User: What surface does this minibinder cover on its target, an RNA-binding protein from Parenemella sanctibonifatiensis?

Target sequence: MDFAHDTQVALASAVALANEGQPDGLELSTVAQLQDWLDAEGYTGHRSRTRAELDEVLAFKTTLRAIWAAPSEEERVELVNAVLRDGPLVPQLVRHEGWEDWHLHPTSSDTPLPRRLAVEVALALVDLFRADGFDRLGWCGDPDCQMVFVDFTRNRSKKYCDTGLCANRAHQAAYRERHRDKTSN

Starting binder: MSPAEKIAELVQKFLKGELTEKDQEELKEQLKKYAEENGIELNDGYLYSAVVKVIADVAEETGNKELAELAQYDDHRVYEIYRIIKKK

This is the structural model for those sequences.
């Protein structure tokens, strides 16, 4: 729990997972794709590398999307607390070979990967919510896009998902509206 | 009536605004039973996704397109069903 940097990393992983299956998003259709993604995100430790592990990660994706969709702060907290209650929470300080800093691992090393992932993401959401960041959980402003994001901008001004495509489409539409032909102006 | 057909019937009553409190208890019991029989996790952190999965599986099993559509979205009606199942 550092802390803002570790929280941002965990929330970036959460956003990628929540957007799995969306156009231009992460694809986790196979066990191999899950392993590649976990490697890219830096998840270490035991993995069963089974369809059941993949299915459980995708079940957590569904919970994440529900957290974005929940109609109130109280209901968002309720969903996060449900993940934390499942745990298991067995916090410990760990230092990996070759690393200088001690890190907090909220679960034991024998906790299945999907539960390790879910607890780490839930704790990052706790950090976000404690910093009055409920409104930083956003939905892309493009009406044809169902992607979610976390808004880390200083003035909470992010309107579109991280692909860049939806923001660019909106800017081009606004430009065309300002430059309609003479009869329209 | 199969457990899937019973769940579909109760969800359709919910969608019509006709689900009684007695029906809510039956829906909770039938959904939990279906999940257990089909290996769907019901732990607190998975409960919402379990509700979605049961609705989707029941929709496929019964050919019910209304339930299939319900299962596709982050829909407030699925959230309301989740609240019914979570209650007590």
């Amino acid at each position: 729990m550092d802390f803002a940097h570790d929280t941002q990393v965990a929330l970036a992983s959460a956003v990628a997972l929540a957007n799995e299956g969306q156009p231009d998003g992460l694809e986790l259709s196979t066990v191999a794709q899950l392993q590649d993604w976990l490697d890219a995100e830096g998840y270490t430790g035991h993995r069963s590398r089974t369809r059941a592990e993949l299915d459980e990660v995708l079940a957590f994706k569904t919970t994440l999307r529900a957290i974005w969709a929940a109609p109130s702060e109280e209901e968002r907290v309720e969903l996060v607390n449900a993940v934390l209650r499942d745990g298991p929470l067995v916090p410990q300080l760990v230092r990996h070979e070759g690393w200088e800093d001690w890190h907090l691992h909220p679960t034991s090393s024998d906790t299945p990967l999907p539960r390790r992932l879910a607890v780490e993401v839930a704790l990052a959401l706790v950090d976000l919510f404690r910093a009055d960041g409920f409104d930083r959980l956003g939905w892309c402003g493009d009406p044809d896009c169902q992607m979610v994001f976390v808004d880390f901008t200083r003035n909470r001004s992010k309107k579109y998902c991280d692909t860049g495509l939806c923001a660019n489409r909106a800017h081009q539409a606004a430009y065309r509206e300002r430059h309609r032909d003479k009869t329209s102006n | 009536m199969s457990p899937a057909e019973k769940i579909a019937e109760l969800v359709q009553k919910f969608l019509k605004g006709e689900l009684t409190e007695k029906d809510q208890e039956e829906l909770k019991e039938q959904l939990k039973k279906y999940a257990e029989e089909n290996g769907i996790e019901l732990n607190d952190g998975y409960l919402y996704s379990a509700v979605v999965k049961v609705i989707a599986d029941v929709a496929e099993e019964t050919g019910n397109k209304e339930l299939a559509e319900l299962a596709q979205y982050d829909d407030h009606r699925v959230y309301e069903i989740y609240r019914i199942i979570k209650k007590k």

Advisor: It covers a mostly helical surface, roughly from the target's Glu56 to Asp86, where alanines, threonines and a leucine lie among charged side chains. The target's Trp139 borders it. All structures and binding effects here are computed, not measured.

User: The first trial is Arg83Tyr, in the binder's helix 5, where the arginine forms a salt bridge with the target's Glu75. What happens?

Advisor: The variant is a poorer predicted binder than the start, with no reliable placement on the target. Tyrosine is neutral, so the lost charge pairing probably matters.

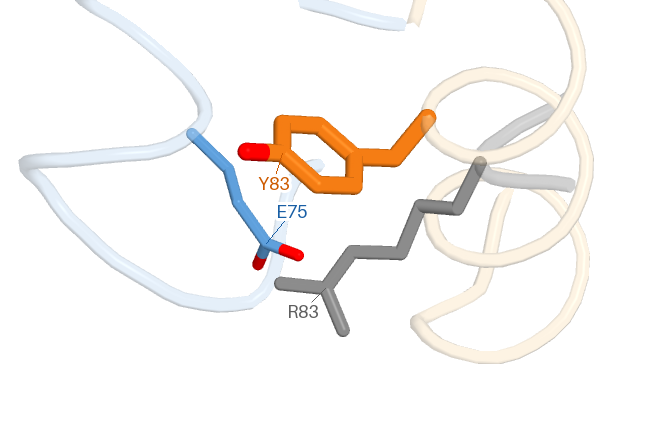
Arg83Tyr beside the target's Glu75, with the old side chain gray, the new one orange and target residues blue. In every panel, a dashed line is a polar contact in that particular model; the text follows the consensus of the predictions, so the two can differ.

User: The binder's loop residue Asp74 lies against the target's Arg65 and Trp139, pairing with the arginine's charge. What about Asp74Leu?

Advisor: It is inferior by the score, and its docking is uncertain. Leucine may be unable to replace the salt bridge or the aspartate's role in shaping the loop.

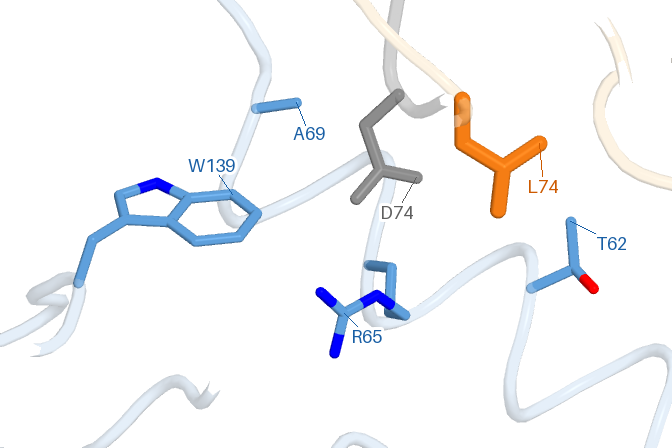
Asp74Leu with the target's Thr62, Arg65, Ala69 and Trp139.

User: Next door in helix 5, the binder's Asp75 has no steady target contact. How does Asp75Val fare?

Advisor: This is a far better predicted binder and becomes the working design. The valine packs against the target's Arg65, Ala69 and Trp139, likely covering nonpolar surface that suits a carboxylate poorly. The binder's His76 also meets Ala69 and Trp139, and its Tyr46 gains a hydrogen bond to the target's Arg115, although its Asp74 loses the salt bridge.

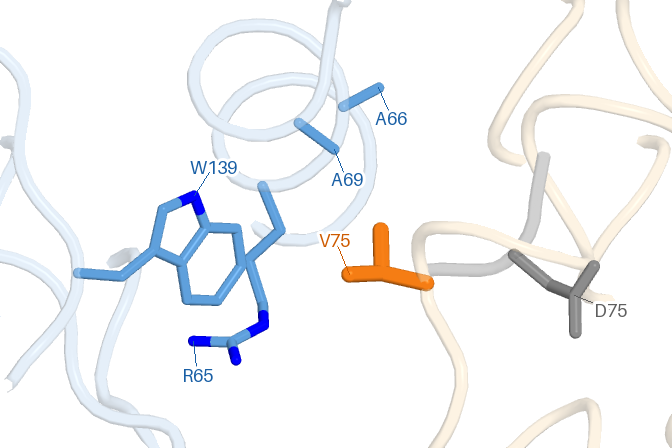
Asp75Val with the target's Arg65, Ala66, Ala69 and Trp139.

User: In helix 3, the binder's Tyr48 rests on the target's Thr62 and Ala66. What does Tyr48Arg do?

Advisor: Expect a much weaker binder than the working design. No dependable pose emerges, perhaps because this uncharged patch needs the broad face of the ring.

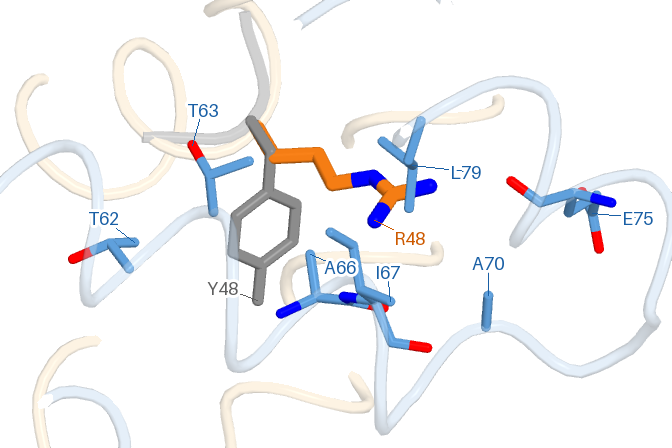
Tyr48Arg, laid onto the earlier design's pose, near the target's Thr62, Ala66 and Leu79.

User: And Ser49Gln? That binder serine sits against the target's Ala59 and Thr62.

Advisor: By the score it is far inferior, and the complex is not confidently modelled. Glutamine may be too long for such a close approach to the target helix.

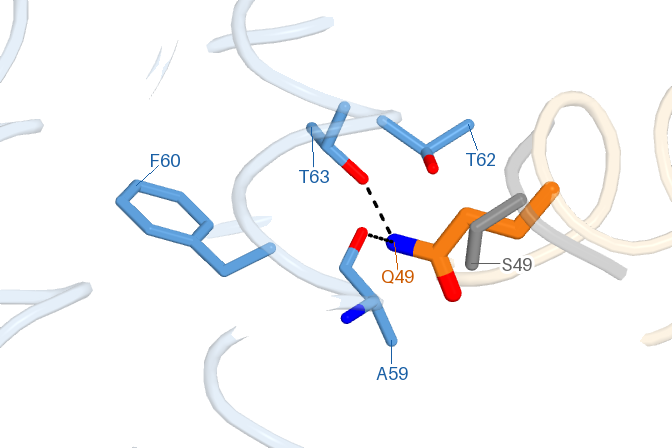
Ser49Gln with the target's Ala59, Phe60, Thr62 and Thr63.

User: One trial combines Asp44Glu and Ser49Pro. The binder's loop residue Asp44 touches the target's Ala82 and pairs with Arg85, while the serine meets the target's Ala59 and Thr62. What is the result?

Advisor: Together they make a much poorer predicted binder. Both new residues keep those contacts, but the binder's Gly45 loses its backbone hydrogen bond to the target's Asp86. Proline could strain helix 3, though this trial cannot separate the edits.

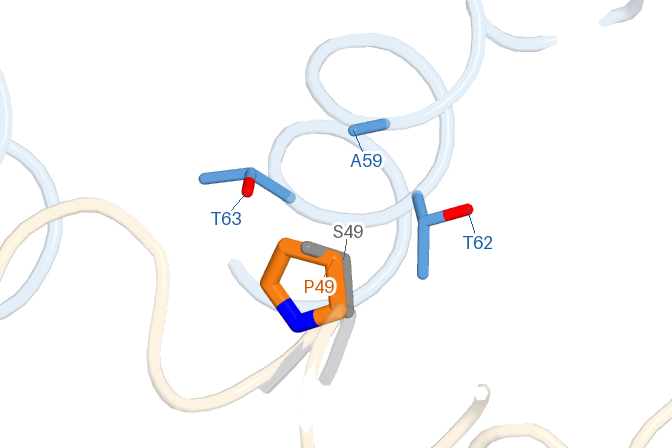
Ser49Pro with the target's Ala59, Thr62 and Thr63.

User: What about Tyr46Arg with Ala59Gly? The binder's loop tyrosine packs against the target's Glu56 and Ala59 and hydrogen-bonds to Glu56 and Arg115. The binder's own Ala59, in helix 3, makes no steady contact.

Advisor: The pair is expected to give a stronger binder, and both edits enter the working design. The arginine forms salt bridges with the target's Glu56 and Asp86, plausibly outweighing the like charge of Arg115 nearby. The new glycine makes no steady contact, and the binder's Gly45 loses its hydrogen bond to Asp86. Neither edit can be credited alone.

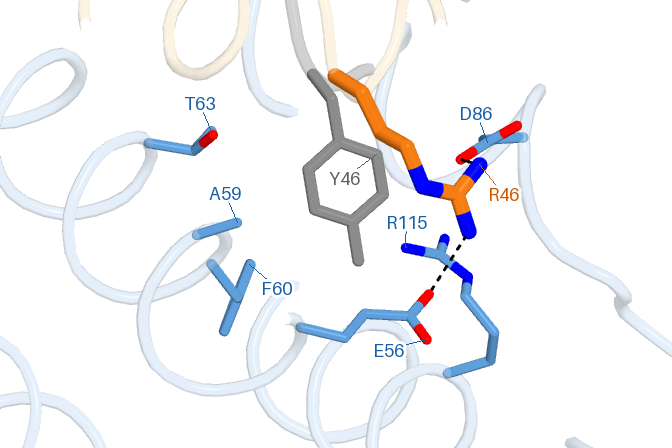
Tyr46Arg with the target's Glu56, Asp86 and Arg115.

User: In helix 5, the binder's Tyr82 packs against the target's Leu79. How does Tyr82Val compare?

Advisor: It is a far poorer predicted binder, with no trustworthy pose. Valine is hydrophobic but probably too short to cover the leucine.

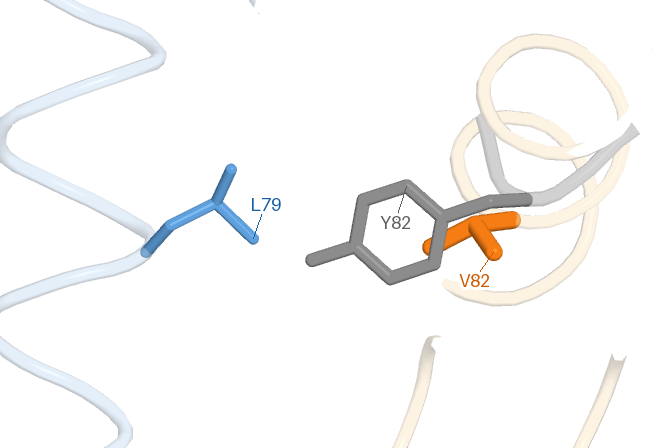
Tyr82Val beside the target's Leu79.

User: And Tyr82Arg, replacing the same ring on the target's Leu79 with a long side chain?

Advisor: That is expected to be a much weaker binder too, again without a settled placement. Length alone seems insufficient, suggesting that the leucine favors a broad nonpolar partner.

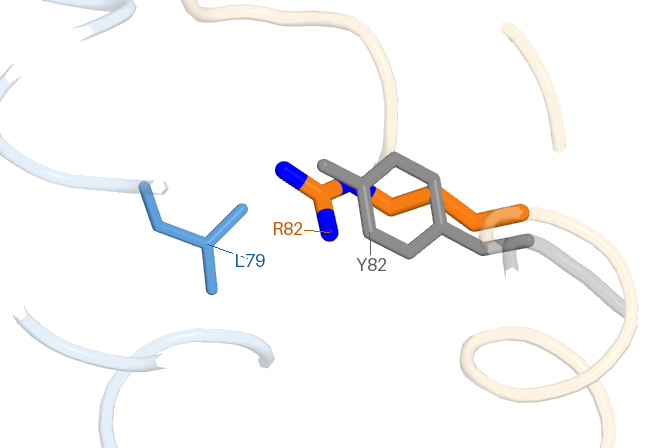
Tyr82Arg, laid onto the earlier design's pose, beside the target's Leu79.

User: The binder's Arg46 now bridges the target's Glu56 and Asp86, close to Arg115. What does Arg46Phe give?

Advisor: A design far inferior by the score. The ring packs against the target's Ala59, Phe60 and Arg115, but this apparently cannot repay the lost salt bridges.

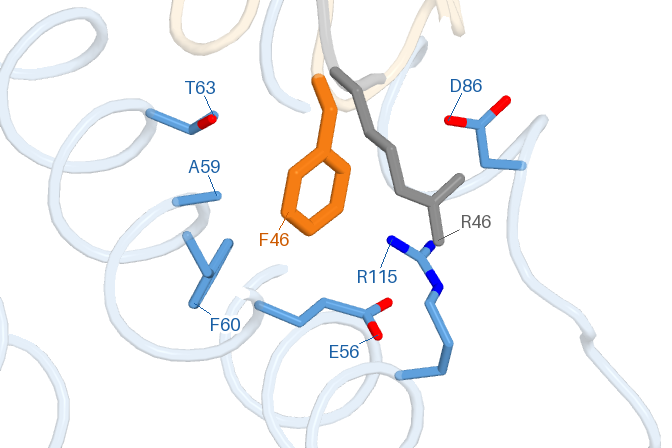
Arg46Phe with the target's Glu56, Ala59, Phe60, Asp86 and Arg115.

User: What about Asp44Tyr, where the binder's aspartate pairs with the target's Arg85?

Advisor: The result is a much poorer predicted binder whose position on the target is unresolved. A bulky neutral ring likely makes an inadequate partner for that positive charge.

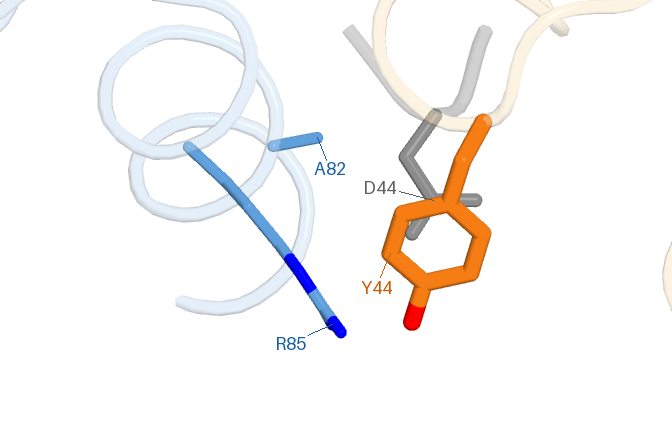
Asp44Tyr with the target's Ala82 and Arg85.

User: The binder's loop residue Gly45 only grazes the target's Thr63, Ala82, Val83 and Asp86. How does Gly45Ala do?

Advisor: It is superior by the score and joins the working design. The added methyl packs against the target's Asp86, perhaps filling a small gap while stiffening the loop. Elsewhere, the binder's Lys86 loses its packing against the target's Glu78.

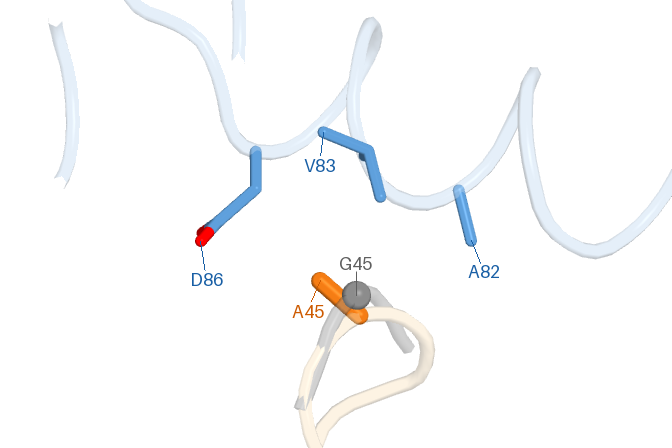
Gly45Ala with the target's Ala82, Val83 and Asp86.

User: Back at the binder's Tyr48, on the target's Thr62 and Ala66, what happens with Tyr48Leu?

Advisor: A much weaker binder is expected, and no clear pose is found. Since arginine also fares badly here, the tyrosine's size and flat shape probably matter beyond hydrophobicity alone.

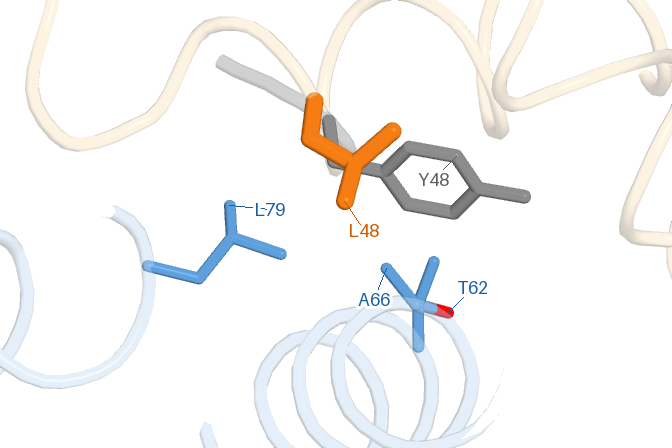
Tyr48Leu with the target's Thr62, Ala66 and Leu79.

User: And Arg83Val, where the binder's arginine pairs with the target's Glu75?

Advisor: This is a poorer predicted binder. Valine makes no steady contact, and the binder's Tyr79 stops packing against Glu75. As with tyrosine at this position, the missing positive charge is the likely cause.

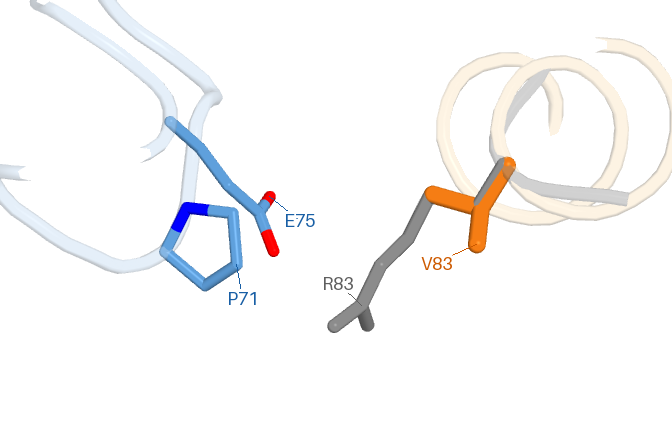
Arg83Val with the target's Pro71 and Glu75.

User: The binder's Tyr79, in helix 5, lies against the target's Ala66, Ala70, Pro71 and Glu75, hydrogen-bonding to the glutamate. What does Tyr79Val do?

Advisor: It is far inferior by the score, leaving the docking in doubt. Valine presumably cannot span that surface, and it has no hydroxyl to offer the glutamate.

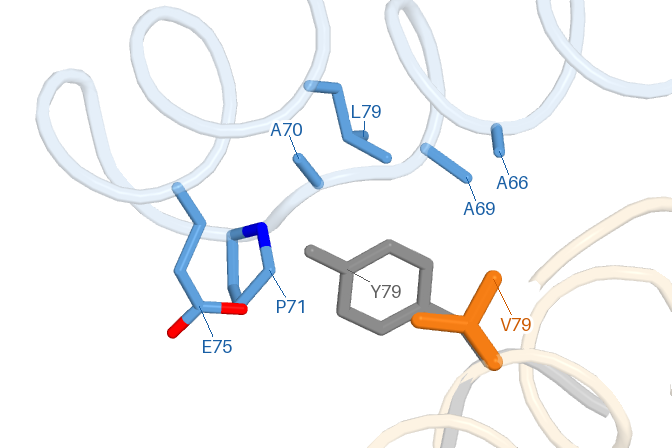
Tyr79Val, laid onto the earlier design's pose, near the target's Ala66, Ala70, Pro71 and Glu75.

User: What about Asp44Glu by itself? The binder's aspartate still has its salt bridge to the target's Arg85.

Advisor: Alone, it gives a better predicted binder and is carried forward. Glutamate keeps the bridge and adds packing against the target's Ala82, probably thanks to its extra methylene. This points to Ser49Pro as the liability in the earlier pair, though the surrounding design has since changed.

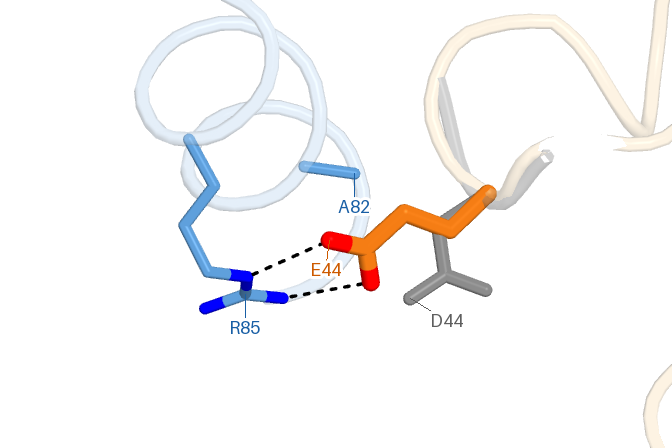
Asp44Glu with the target's Ala82 and Arg85.

User: How does Arg46Leu fare, replacing the binder arginine that pairs with the target's Glu56 and Asp86 near Arg115?

Advisor: It is expected to be a weaker binder. Leucine finds no steady contact. Together with the phenylalanine result, this suggests that the site rewards charge pairing over nonpolar packing.

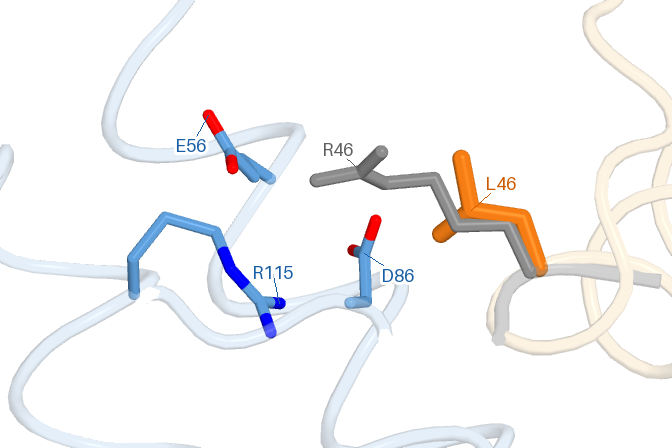
Arg46Leu with the target's Glu56, Asp86 and Arg115.

User: Which design is best overall?

Advisor: The one carrying Asp44Glu, Gly45Ala, Tyr46Arg, Ala59Gly and Asp75Val. It is a far better predicted binder than the start, with a confidently modelled interface.

Final binder: MSPAEKIAELVQKFLKGELTEKDQEELKEQLKKYAEENGIELNEARLYSAVVKVIADVGEETGNKELAELAQYDVHRVYEIYRIIKKK

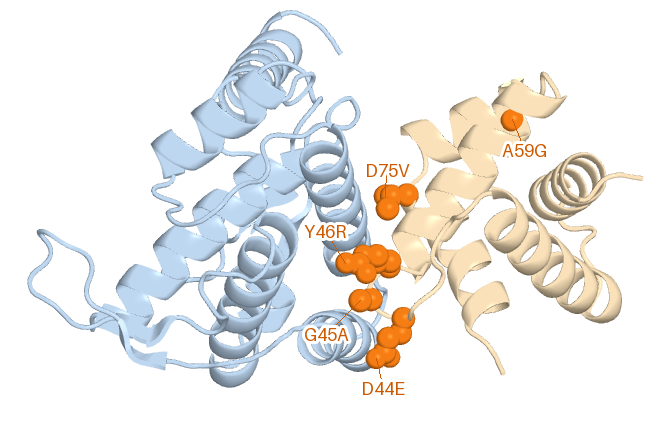
The whole final complex, with the target pale blue, the binder pale orange and side chains that differ from the start as orange spheres.

User: So what does this target want from a binder?

Advisor: The predictions favor nonpolar packing flanked by matched charges. For packing, they favor the binder's tyrosines: Tyr48 on the target's Thr62 and Ala66, Tyr79 around the target's Ala70 and Pro71, and Tyr82 on the target's Leu79. A compact hydrophobic residue, valine, suits binder position 75, against the target's Ala69 and Trp139. Small residues suit the close approaches, with alanine at binder position 45 and serine at 49.

For charge, they favor the binder's Glu44 opposite the target's Arg85, Arg46 opposite the target's Glu56 and Asp86, and Arg83 opposite the target's Glu75. They argue against making those residues neutral, swapping the three tyrosines for aliphatic or charged side chains, and placing leucine at binder position 74 or glutamine, and probably proline, at 49.